Designing a minibinder against an Actinopolyspora anti-sigma factor antagonist

Let us begin with an arginine. It stood on a helix of our target, an anti-sigma factor antagonist from Actinopolyspora, offering charge and hydrogen bonds beside a hydrophobic patch.

Here is the target: MIAYRTNTRTVVEPPRPNTPTRGVGRPRTDADPHRLNPLLRMAIQRPGPGIAVIDMDGEIDLSTAPRITELIRQRLTAAVLHTLIIDLSRVSFVSSVGVELLLRAQHRAQRRGIELHVVPGARCVRRLLEITGVDQGLNCHDSLEAALARAHR

And here is the starting binder: SPLINELLNAKEPQMVEVKVADDSVTIEANGQTVTITPEQFRELYRQLRRRFGLFFYVIPNENPEEDEPEFIIILPIFPAPPFPEDDD

Predicted structure:
Amino acid sequence: MIAYRTNTRTVVEPPRPNTPTRGVGRPRTDADPHRLNPLLRMAIQRPGPGIAVIDMDGEIDLSTAPRITELIRQRLTAAVLHTLIIDLSRVSFVSSVGVELLLRAQHRAQRRGIELHVVPGARCVRRLLEITGVDQGLNCHDSLEAALARAHR
Amino acid sequence: SPLINELLNAKEPQMVEVKVADDSVTIEANGQTVTITPEQFRELYRQLRRRFGLFFYVIPNENPEEDEPEFIIILPIFPAPPFPEDDD
């Protein structure tokens, strides 16, 4: 298990530029000793016309943020969409990179006339958004059900 | 607070530890400690972000005891180069 060996027990290795491994299961396996971060899983759900939900499970940090950013960009630009929901219910950790990508997603959605909703999930994620003031620029909900209720009006 | 002013005017890299509890935020840096409200921290964070490129990570505390924070933010501050450009 890699997560507890990065900064405490693992010899400080030079950053390996070869791959931030993707969370799609492939490089987290035994054959990739460079995976120092937990796997991030993402799924897209379409619960209704013009509504997309990005469901995330894992951690949002520097290594996982590029794939998240690209997925959000693709949803916002590729199809007719009126509502995008980012469901962080299974996300236990968000760094500053995660905060910044949420703000950027909100800006991009607003420019396209798409409503963006966020479900922060864990209390520490919700509290982080509050004490940074980021929640004031987002539409946060206590649950996916609450966000969907707003989307289906 | 002298610590808050020092952070806002930092000329050298600093490592700040931010302990977040329900009604208070404790900032530790340079061997000094100050406790402020979450509202005051929100404003401090906004000013730090505008002045510096901020990167941070969070250490959650799933079962905080009475005197323990809910989570800790590790916040390194890297002062901008000496030219005064837009900090944001």

That arginine, target Arg127, met binder Glu70 and the backbone of Ala21 and Asp22, while its neighbours Leu128 and Ile131 lay against nonpolar binder side chains. The binder had 88 residues, so higher numbers belong to the target, and lower ones to the binder unless I say otherwise.

Every structure and binding effect here was predicted, never measured. A script made changes to the best design so far, which I will call the reference.

1. The first design combined Arg49→Lys and Leu54→Ser. Arg49, on the second helix, had formed a salt bridge with target Glu100; Leu54 had grazed Ser96. Predicted affinity diminished versus the reference. Ser54 still grazed Ser96, but Lys49 held no lasting contact, perhaps because lysine kept the charge without arginine's reach.

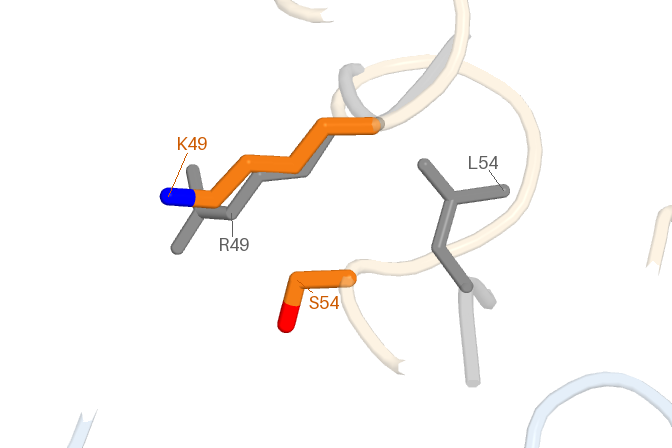
Arg49→Lys and Leu54→Ser, with old side chains gray and new ones orange; target residues, blue elsewhere, were too distant to draw. Each close-up shows one of several predicted models, with close polar atoms joined by dashes; a bond that most other predictions lack is treated as absent in the text.

2. Next came two loop changes, Ala21→Tyr and Phe52→Gly. Ala21's backbone had hydrogen-bonded to target Arg127; Phe52 had no regular partner. With both in place, the modelled binder engaged the target better, and it became the reference. The pose moved, Tyr21 kept the backbone bond and Gly52 stayed free, so the contacts left the gain unexplained.

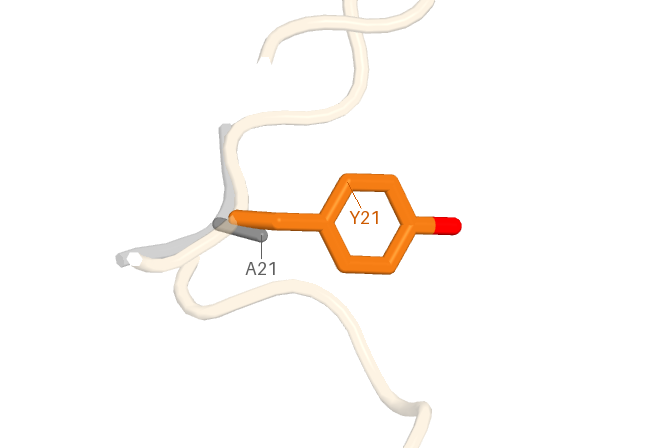
Ala21→Tyr, with no target residue near enough to draw.

3. Tyr57→Phe and Ile59→Gly altered the fourth strand, where Tyr57 had rested on target Pro17 and Ile59 had no stable target contact. Against the reference, the pair was predicted to lose heavily. Phe57 only brushed target Phe93, Phe56 lost a backbone hydrogen bond to Ser96, and Val58 left Leu128. Flexible glycine may have loosened the strand, though neither change was tested alone.

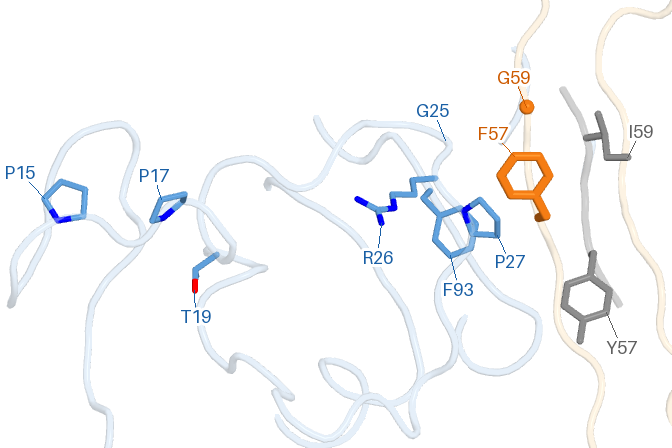
Tyr57→Phe and Ile59→Gly, with target residues including Pro17 and Phe93.

4. This design paired Met15→Ala, outside the interface, with Phe56→Leu in the fourth strand. Phe56 had covered target Ser95, Ser96 and Leu128. Computed binding underperformed the reference. Leu56 merely skimmed the serines, without the Leu128 contact or the backbone bond to Ser96, suggesting that it filled the ring's space poorly.

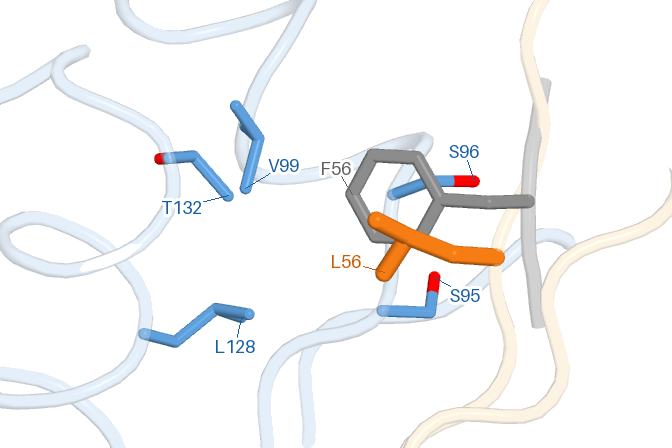
Phe56→Leu among target Ser95, Ser96, Val99, Leu128 and Thr132.

5. Phe71→Leu and Pro76→Arg both fell in the fifth strand. Phe71 had touched target Cys124, Arg127, Leu128 and Ile131; Pro76 had no steady partner. The predicted binding call was a large gain, making this the reference. Leu71 kept all those partners but Ile131, and Arg76 found none. Phe56 now reached Val99, although Asp22 lost its salt bridge to Arg123 and Glu70 its packing against Arg127. Smaller leucine may have let the binder settle differently, or removing proline may have helped the strand.

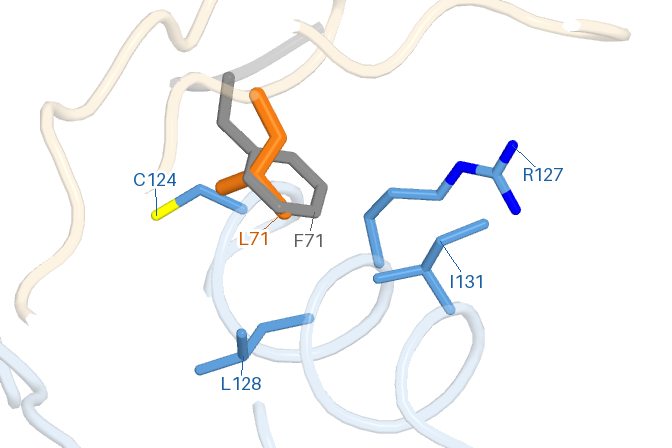
Phe71→Leu beside target Cys124, Arg127, Leu128 and Ile131.

6. Tyr21→Met and Glu70→Gln changed two partners of target Arg127, which had held it by a backbone bond and a salt bridge, respectively. Set against the reference, this was an equivalent binder in prediction, and was not adopted. Met21 kept the backbone bond, while Gln70 hydrogen-bonded to Arg127 and lay against it, plausibly offsetting the lost charge.

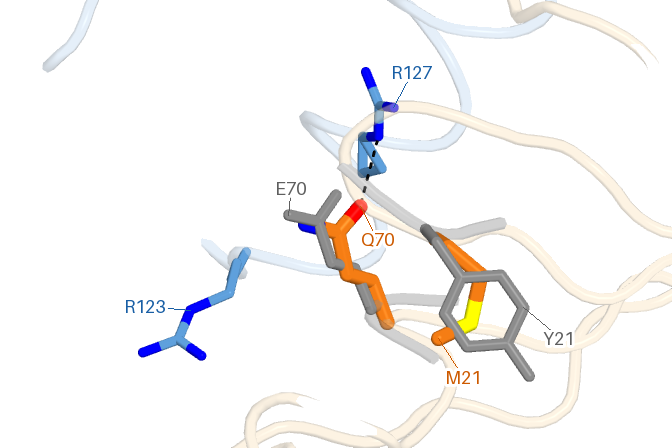
Glu70→Gln and Tyr21→Met with target Arg123 and Arg127.

7. Then came Tyr45→Val and Glu70→Asp. Tyr45, on the second helix, had leaned on target Thr132, and Glu70 had paired with Arg127. Expected affinity fell below the reference's. Both contacts survived, but Asp22 lost its backbone bond to Arg127. Perhaps the shorter side chains kept their partners only by pulling the binder out of position.

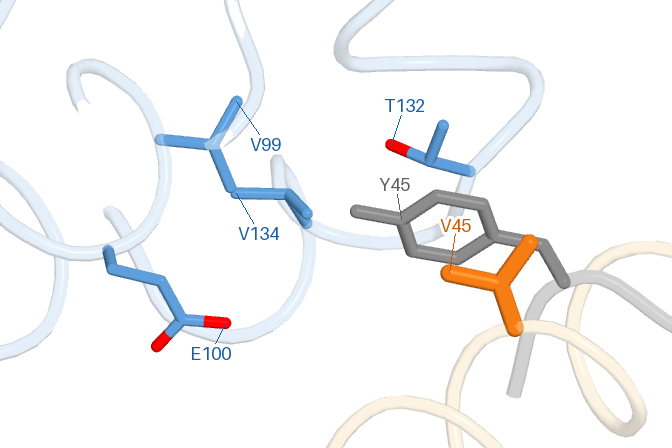
Tyr45→Val near target Val99, Glu100, Thr132 and Val134.

8. Tyr45→Glu and Glu70→Ile replaced those same partners of target Thr132 and Arg127. With these in place, the target was predicted to be engaged far worse. No reliable pose emerged, so I can only suggest that an acid near Glu100 was unwelcome, or that Arg127 missed a polar partner.

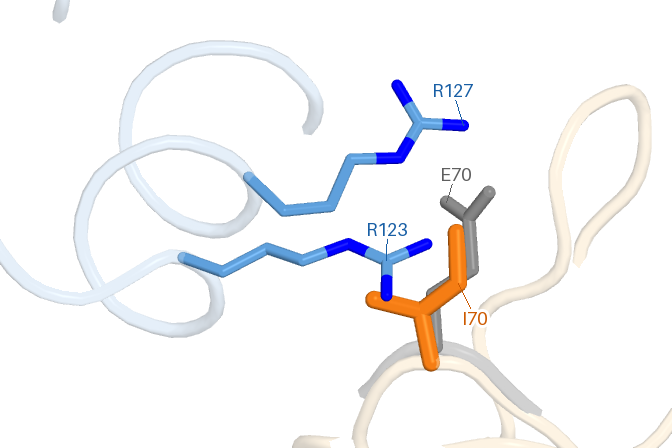
Glu70→Ile laid onto the reference pose, with target Arg123 and Arg127.

9. Phe56→Ser came with Pro64→Trp. Phe56 had spanned target Ser95, Ser96, Val99 and Leu128, while Pro64, in a loop, had met Arg123. Against the reference, this design lost badly on modelled binding. Ser56 hydrogen-bonded to Ser96 but gave up the ring's packing, and Trp64 made no lasting contact. Polar bonds apparently could not replace the buried surface.

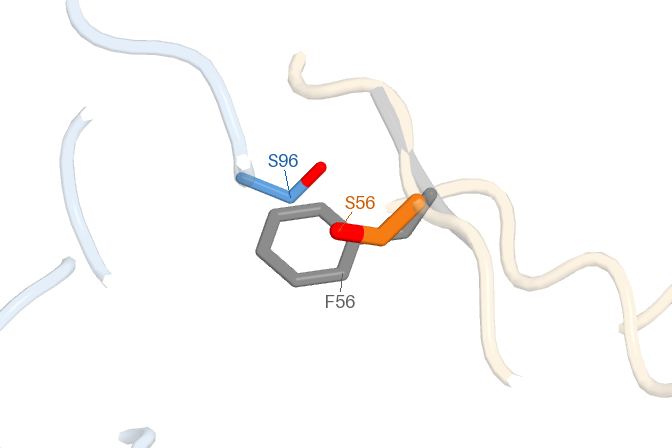
Phe56→Ser beside target Ser96.

10. Now take Tyr21→Phe and Phe41→Ile. Tyr21's backbone had bonded to target Arg127, and Phe41, on the second helix, had pressed against Ile131. The design's predicted binding underperformed the reference. Both contacts persisted in a shifted pose, offering no clear explanation.

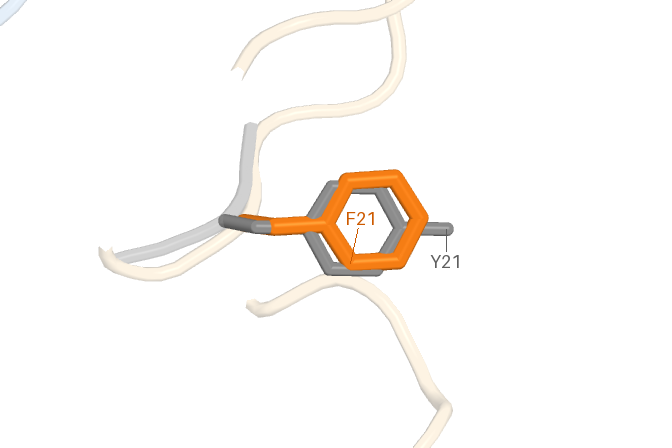
Tyr21→Phe, with no target residue within drawing distance.

11. Phe56→Val and Glu85→Asp changed the ring lying across target Ser95, Ser96, Val99 and Leu128, and a tail residue without a partner. The computed binding call was a large loss. Val56 touched only Ser96, without the backbone bonds; Asp85 stayed free, and Asp22's backbone released Arg127. Valine was probably too short to span this surface.

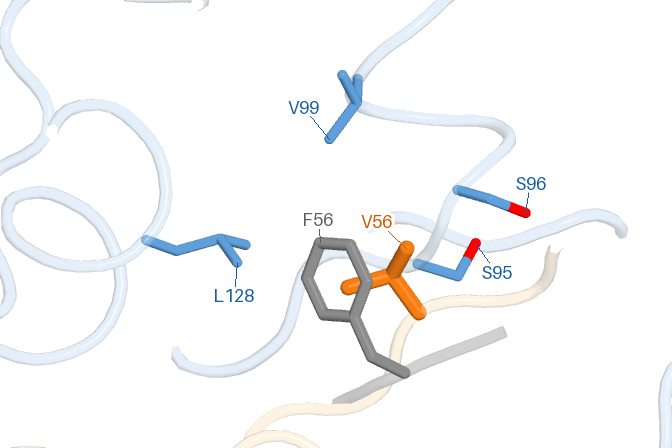
Phe56→Val with target Ser95, Ser96, Val99 and Leu128.

12. Val25→Leu accompanied Leu71→His. Val25, in the second strand, had touched target Ile131, and Leu71 had met Cys124, Arg127 and Leu128. Set against the reference, this was a far weaker predicted binder. His71 and Ile73 both lost Leu128, while Leu25 scarcely reached Ile131 and Pro38 left it. Polar histidine may have suited the greasy patch poorly, or Leu25 may have crowded its neighbours.

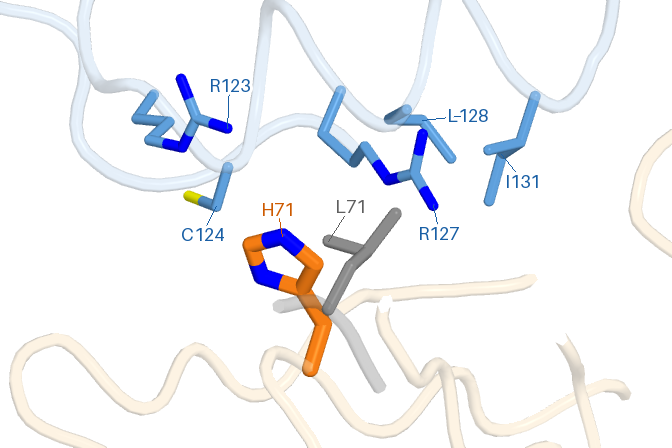
Leu71→His among target Arg123, Cys124, Arg127, Leu128 and Ile131.

13. Phe55→Asn and Val58→Ile returned us to the fourth strand, where Phe55 had grazed target Ser96 and Val58 had rested on Leu128. Predicted affinity was retained, and the reference stood. Asn55 still grazed Ser96, and Ile58 added Cys124. Seemingly the ring at 55 mattered little, and position 58 had room for another carbon.

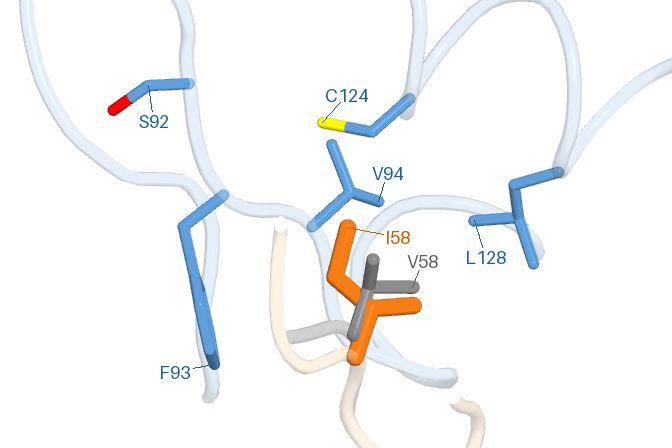
Val58→Ile with target Ser92, Phe93, Val94, Cys124 and Leu128.

14. Val20→Trp was joined by Arg49→Leu. Val20, in the first strand, had nestled against target Arg127 and Ile131; Arg49 had bridged to Glu100. With both in place, modelled engagement was far worse than the reference's. There was no trustworthy pose to inspect, but tryptophan's bulk and the loss of a charge pair were both plausible causes.

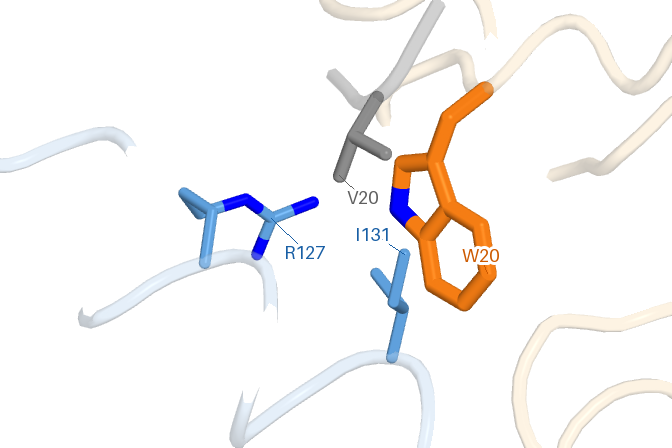
Val20→Trp beside target Arg127 and Ile131.

15. Phe55→Val and Ile73→Lys replaced a light touch on target Ser96 and a fifth-strand contact with Leu128. Against the reference, the pair was expected to lose by a wide margin. Lys73 and Leu71 came off Leu128, and Leu71 and Asp22 off Arg127, while Val55 met target Glu13 and Tyr57 met target Pro15 and Arg16. The cost of burying lysine's charge probably displaced the binder.

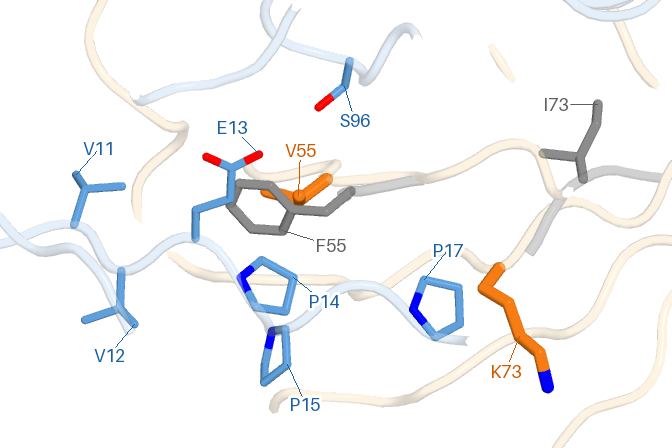
Phe55→Val and Ile73→Lys, with target residues including Glu13, Pro15 and Ser96.

16. Val20→Ile was paired with Tyr57→Arg. Val20 had contacted target Arg127 and Ile131, and Tyr57 had lain against Phe93. Computed binding paralleled the reference, which stayed. Ile20 kept both partners, whereas Arg57 only brushed Ser95, suggesting that the Phe93 contact was dispensable.

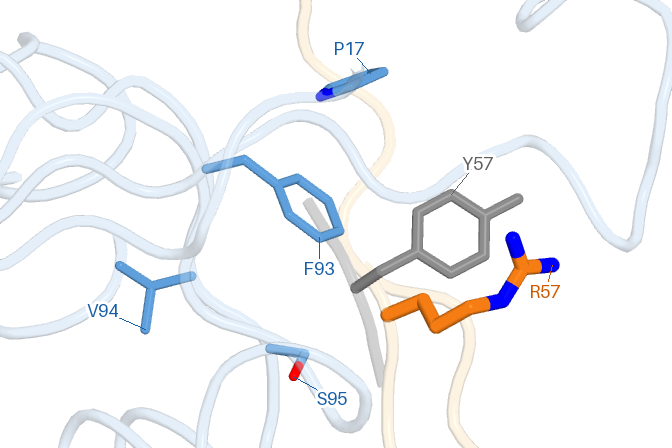
Tyr57→Arg near target Pro17, Phe93, Val94 and Ser95.

The best design overall was the fifth, carrying Ala21→Tyr, Phe52→Gly, Phe71→Leu and Pro76→Arg. It was predicted to bind far better than the start, through a confidently modelled interface.

Here is its sequence: SPLINELLNAKEPQMVEVKVYDDSVTIEANGQTVTITPEQFRELYRQLRRRGGLFFYVIPNENPEEDEPELIIILRIFPAPPFPEDDD

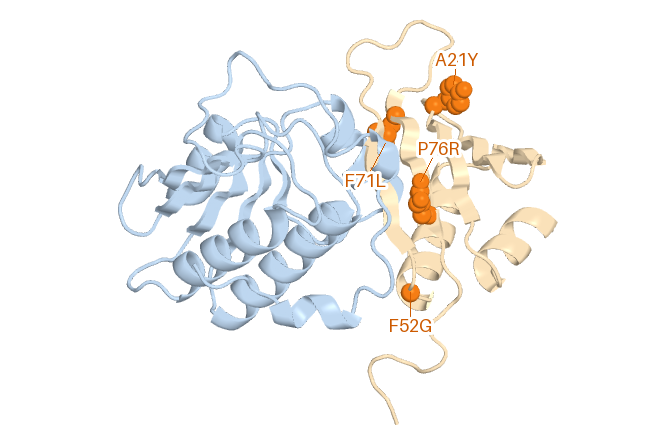
The final complex, target pale blue and binder pale orange, with side chains that differ from the start as orange spheres.

So what did this target want? Because changes came in pairs, my answer for any one position is an inference. The predictions favored nonpolar cover for target Leu128, from binder Val58, Leu71 and Ile73, and for Ile131, from Val20, Val25, Pro38 and Phe41. They favored phenylalanine at 56, its ring reaching Val99 and Leu128 and its backbone bonded to Ser96; every design with a smaller residue there fared worse.

Around that core, they favored backbone hydrogen bonds from positions 21 and 22 to target Arg127, glutamate or perhaps glutamine at 70, arginine at 49 facing Glu100, and tyrosine at 45 against Thr132. Positions 55 and 57 looked more forgiving. What the predictions discouraged were designs with polar or charged side chains at 71 or 73, great bulk at 20, an acid at 45, or glycine in the strand at 59.